User: One lysine stands out at this site on a DUF4286 family protein from Ignavibacteriota: it lies in a loop, while the rest of the site is helical.

The target is: MIRYNVSVSVPQDLVGEWESWMREKHIADVVATGKFISAQLWRVLEPESADSVQFSVEYTAENLAEYEEYRAKYAPALQADHTTIFGTRVTASRRVLSEIQQW

The starting nanobody is: EVQLQESGGGLVQAGGSLRLSCAASGRLDLLRRMGWFRQAPGKEREFVAEINWVIGSTYYADSVKGRFTISRDNAKNTVYLQMNSLKPEDTAVYYCAARFYSSPGGYYWGQGTQVTVSS

How are its mutants judged?

Advisor: Each change in binding reflects how a structure prediction rates the mutant's interface, so structures and outcomes alike are computed, not measured. Mutations are all in the binder, and numbering is sequential along each chain.

User: Does the p.Arg32Tyr mutant bind less or more avidly than the starting design?

Advisor: More avidly, by prediction, so it becomes the current lead. The starting nanobody cannot be placed reliably, whereas Tyr32 in CDR1 hydrogen-bonds to target Asp29 and Asp81 and rests against Asp29 and Leu78. Its hydroxyl and ring plausibly suit this mix of acidic and greasy surface.

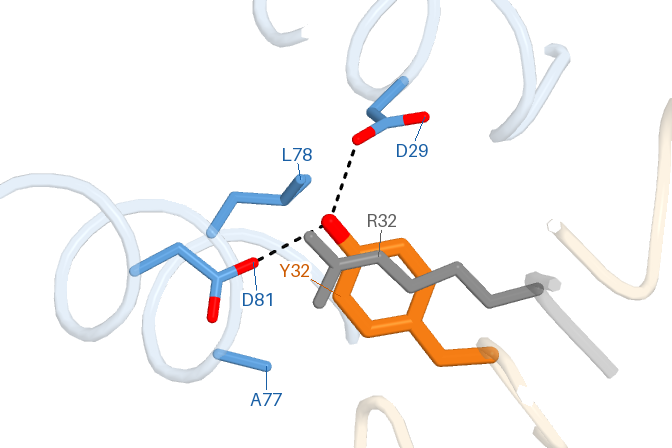
p.Arg32Tyr, with the old side chain gray, the new one orange, and target Asp29, Ala77, Leu78 and Asp81 blue. Here and below, any dashes link polar atoms that lie close in one sampled model; a bond that most other predictions lack is treated as absent in the text.

User: What happens to binding with p.Phe100Pro and p.Tyr101Arg?

Advisor: Predicted binding deteriorates sharply. In the lead's CDR3, Phe100 grazes target Ala77, and Tyr101 nestles against target Thr33, Tyr74 and Leu78. The mutant finds no reliable placement; proline may distort the loop, or arginine may suit that patch poorly.

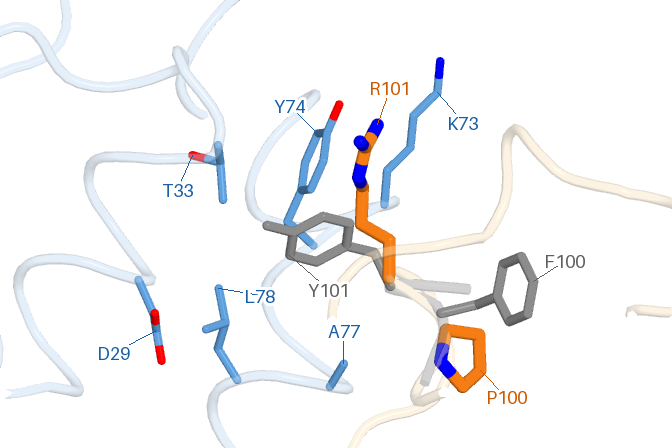
p.Tyr101Arg and p.Phe100Pro overlaid on the earlier pose, with target Thr33, Tyr74, Ala77 and Leu78.

User: Does the mutant with p.Leu30Val and p.Pro104Thr retain less affinity than the current lead?

Advisor: Yes, far less, as modelled. Binder Leu30 in CDR1 leans on target Tyr74, and Pro104 in CDR3 on target Pro76 and Ala77. With both replaced, the binding mode is uncertain, and neither mutation can be blamed alone.

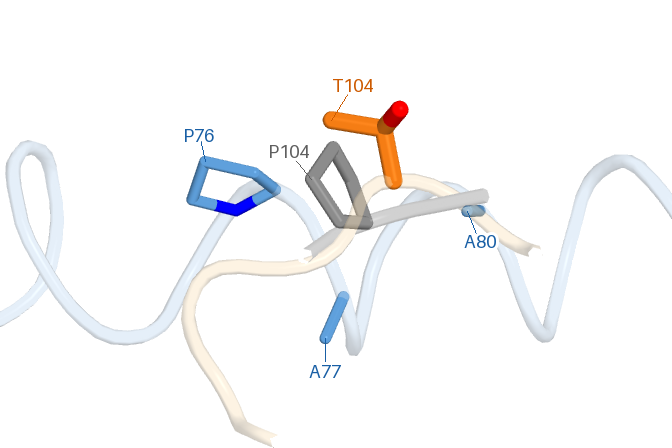
p.Pro104Thr with target Pro76, Ala77 and Ala80.

User: Do p.Leu30His and p.Tyr101Asn impair binding?

Advisor: Yes, predicted binding is severely impaired. Both original side chains lie against target Tyr74. Their more polar replacements may cover that ring poorly, and no convincing complex emerges.

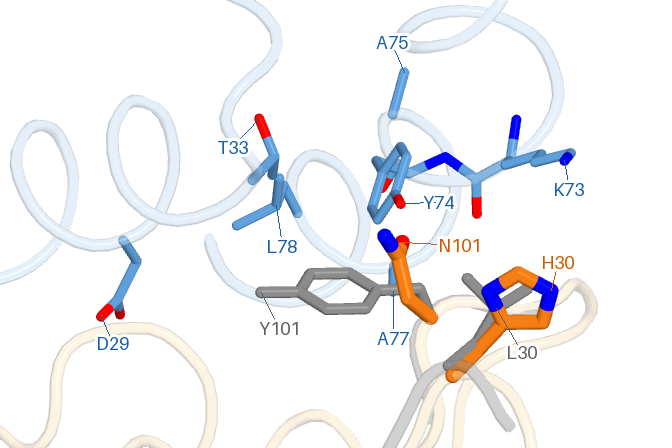
p.Tyr101Asn and p.Leu30His overlaid on the earlier pose, with target Thr33, Tyr74 and Leu78.

User: Does the p.Gly105Asn mutant bind less or more avidly?

Advisor: It is predicted to bind more avidly and becomes the current lead. Gly105 in CDR3 makes no lasting contact, and the asparagine only brushes target Ala80, which hardly explains the gain.

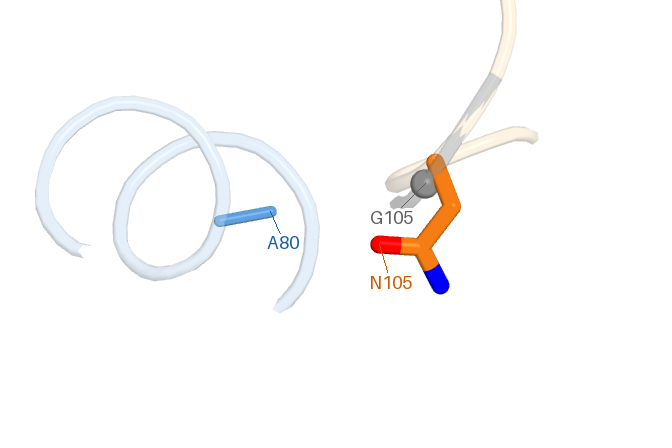
p.Gly105Asn with target Ala80.

User: What happens when the binder carries p.Ile55Phe and p.Tyr101Ser?

Advisor: Binding is expected to deteriorate greatly. The lead's Ile55, in CDR2, sits against target Ala32, while its Tyr101 covers target Thr33, Tyr74 and Leu78. The mutant has no dependable orientation, perhaps through added bulk at 55, the missing ring at 101, or both.

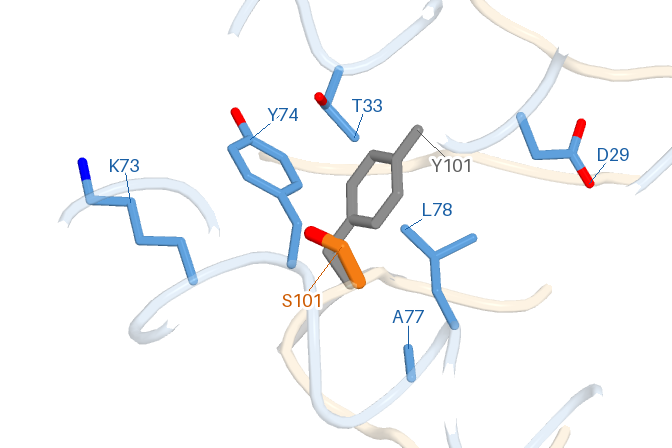
p.Tyr101Ser with target Thr33, Tyr74 and Leu78.

User: Does p.Tyr101Trp alone leave less affinity?

Advisor: Yes, much less by prediction. Tyrosine's fit against target Thr33, Tyr74 and Leu78 gives way to an unresolved complex. Aromatic character is apparently not enough, and the larger indole may not fit.

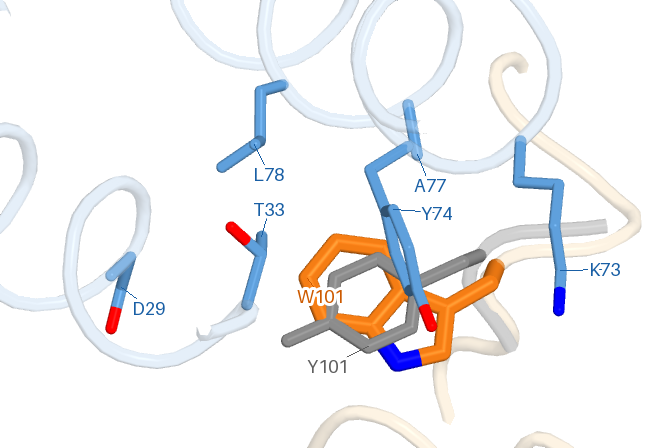
p.Tyr101Trp with target Thr33, Tyr74 and Leu78.

User: Does p.Tyr32Val impair binding?

Advisor: Yes, modelled binding is impaired. Valine still touches target Asp29 but loses Leu78 and the hydrogen bonds to Asp29 and Asp81. New packing, of binder Arg33 on target Lys25 and Asp29 and of binder Tyr59 on target Glu24, does not appear to compensate.

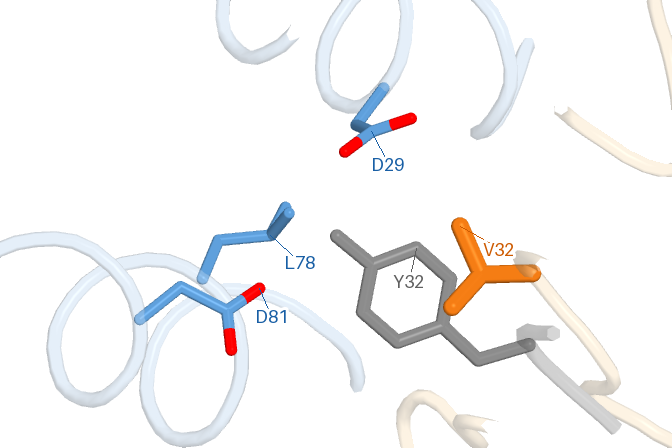
p.Tyr32Val with target Asp29, Leu78 and Asp81.

User: With p.Glu50Asp and p.Asn52Pro, is binding less or more avid?

Advisor: Less avid, as computed. In CDR2, Glu50 forms a salt bridge with target Lys25, and Asn52 a hydrogen bond with target Asp29. Neither the shorter aspartate nor proline, which has no donor, keeps a steady contact. Binder Arg33 also loses its salt bridge to target Asp81, although binder Tyr101 gains a backbone hydrogen bond with target Ala77.

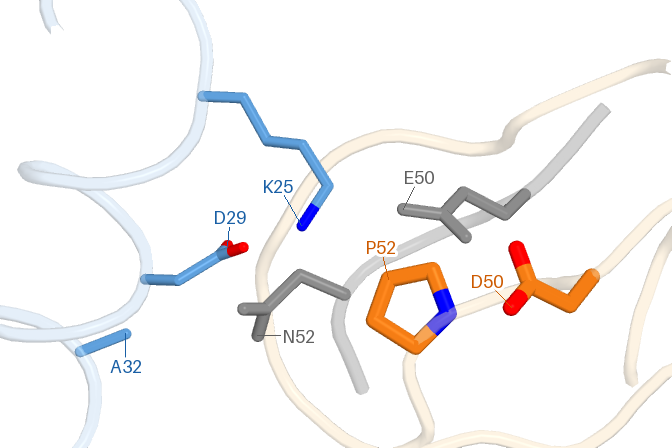
p.Asn52Pro and p.Glu50Asp with target Lys25, Asp29 and Ala32.

User: What becomes of binding with p.Tyr32Asn and p.Arg33Tyr?

Advisor: It falls steeply in the prediction. The lead holds target Asp81 through both Tyr32's hydrogen bond and Arg33's salt bridge, though that arginine also sits near the positive target Lys25. Replacing both partners of Asp81 may be why the mutant cannot be placed with confidence.

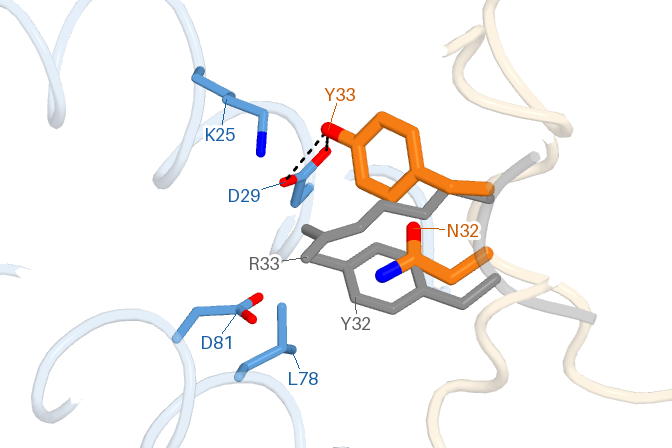
p.Arg33Tyr and p.Tyr32Asn with target Lys25, Asp29, Leu78 and Asp81.

User: Does the p.Tyr32Ser mutant retain less affinity?

Advisor: Yes, far less is predicted, with no settled binding mode. Serine keeps a hydroxyl but is presumably too short to bridge target Asp29 and Asp81 or cover Leu78. It also offers less nonpolar surface than valine, which may explain its larger loss.

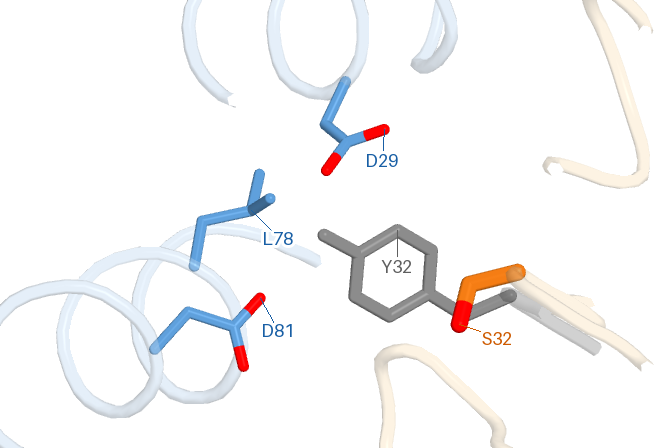
p.Tyr32Ser with target Asp29, Leu78 and Asp81.

User: Do p.Leu30Val, p.Tyr32Arg and p.Asn52Ala together impair binding?

Advisor: Yes, computed binding suffers heavily, and no reliable complex forms. The mutations remove the hydrogen-bonding groups that Tyr32 and Asn52 offer target Asp29 and shorten the side chain on target Tyr74. Restoring the starting arginine probably contributes, despite the acids nearby.

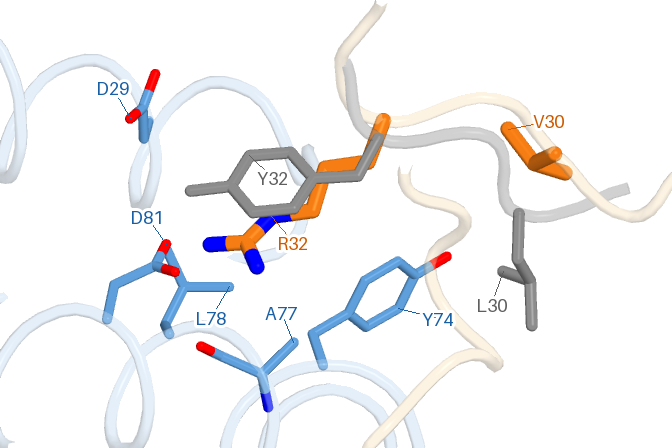
p.Tyr32Arg and p.Leu30Val overlaid on the earlier pose, with target Asp29, Tyr74, Leu78 and Asp81.

User: Does the p.Asn52Met mutant bind less or more avidly?

Advisor: Less avidly, by prediction. Methionine lies against target Asp29 and Ala32 but cannot donate asparagine's hydrogen bond to Asp29, suggesting that a polar partner matters here. Binder Glu50, Val54 and Pro104 also lose their respective holds on target Lys25, Ala32 and Ala77.

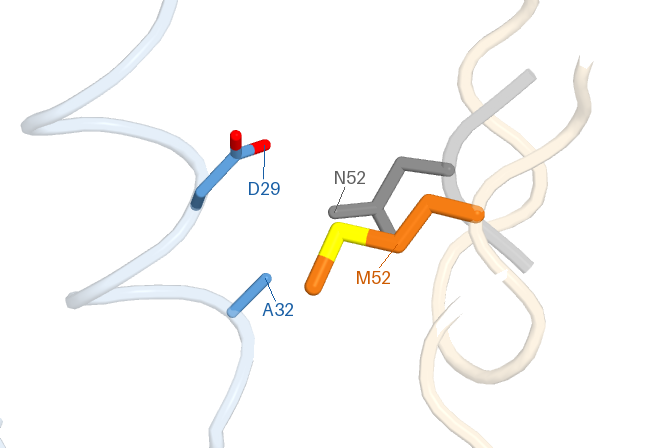
p.Asn52Met with target Asp29 and Ala32.

User: What happens to binding with p.Leu30Met and p.Arg33Gln?

Advisor: Predicted binding improves, making this the current lead. Met30 keeps leucine's contact with target Tyr74. Gln33 gives up the salt bridge to target Asp81 and only skims Lys25 and Asp29, but it removes a positive charge beside Lys25. Binder Glu50 now packs against that lysine, while binder Val54 loosens from target Ala32. Relieved repulsion is a plausible cause, though neither mutation is tested alone.

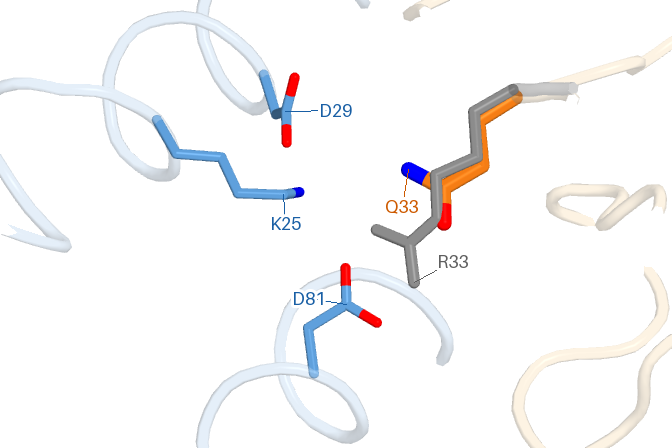
p.Arg33Gln with target Lys25, Asp29 and Asp81.

User: Does the mutant with p.Met30Gly, p.Val54Ile and p.Ile55Ser retain less affinity?

Advisor: No, it is predicted to hold more and becomes the current lead. Gly30 lets go of target Tyr74. In CDR2, Ile54 settles on target Ala32, which valine only grazed, and position 55 switches from target Ala32 to Ala28. Binder Gln33 gains hydrogen bonds to target Lys25 and Asp29. Against that, binder Tyr32 loses its hydrogen bond to Asp29, and binder Glu50 loses its salt bridge and lies near target Asp81 instead of Asp29. The credit belongs to the combination.

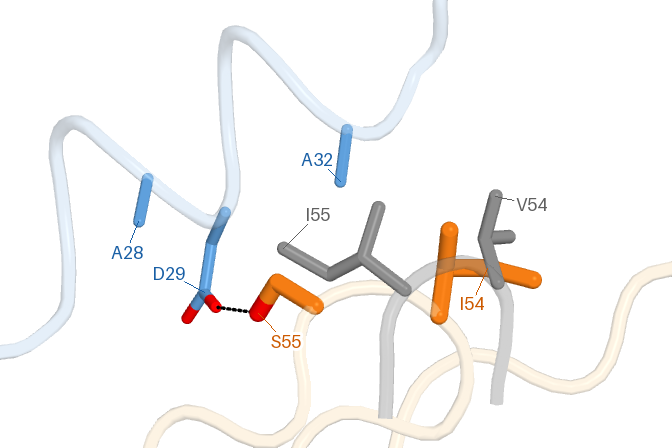
p.Ile55Ser and p.Val54Ile with target Ala28, Asp29 and Ala32.

User: Does p.Ser55Val impair binding?

Advisor: Yes, modelled binding drops greatly. Valine contacts target Ala32 instead of Ala28. Binder Tyr32 loses its packing on target Asp29 and Leu78, and binder Gln33 its hydrogen bond to Asp29, although Glu50 regains its salt bridge to target Lys25. Earlier leads tolerate Ile55 beside Val54, so the trouble may be competition with the larger Ile54 for Ala32.

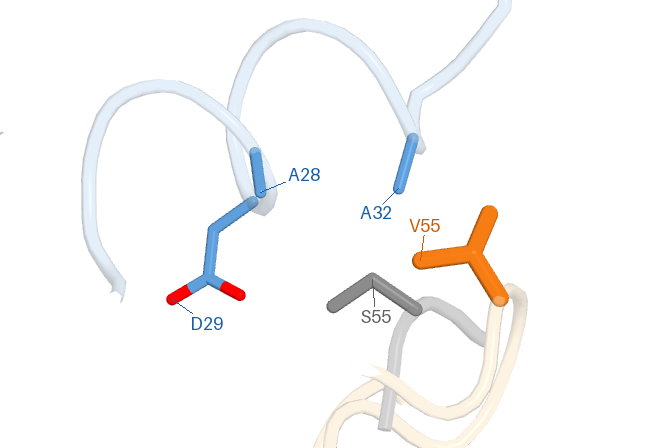
p.Ser55Val with target Ala28, Asp29 and Ala32.

User: Which design is best overall?

Advisor: The one carrying p.Leu30Gly, p.Arg32Tyr, p.Arg33Gln, p.Val54Ile, p.Ile55Ser and p.Gly105Asn. Its predicted binding is far better than the starting design's, with moderate confidence in the interface.

Its sequence is: EVQLQESGGGLVQAGGSLRLSCAASGRLDGLYQMGWFRQAPGKEREFVAEINWISGSTYYADSVKGRFTISRDNAKNTVYLQMNSLKPEDTAVYYCAARFYSSPNGYYWGQGTQVTVSS

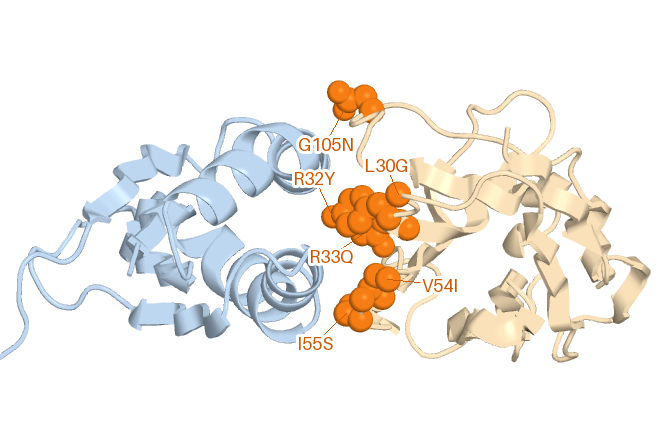
The final complex, with the target pale blue, the binder pale orange, and side chains that differ from the start as orange spheres.

User: What does this target want from a binder?

Advisor: The predictions favor two binder tyrosines. Tyr32 lies across target Asp29, Ala77, Leu78 and Asp81, hydrogen-bonding to the last, and Tyr101 covers target Thr33, Tyr74 and Leu78.

Around target Lys25 and Asp29 they favor neutral hydrogen-bonding side chains: binder Gln33 and Ser57 reach both, and Asn52 reaches Asp29. Beside these, the binder's hydrophobic Ile54 meets target Ala32, and its small Ser55 meets target Ala28.

Binder Arg99 adds a salt bridge to target Asp81, binder Tyr59 rests on target Trp21, Lys25 and Ile85, and binder Pro104 on target Pro76 and Ala77.

The predictions argue against shrinking Tyr32 or restoring arginine there, replacing Tyr101 even with tryptophan, removing the donor at 52, and placing valine at 55 beside Ile54.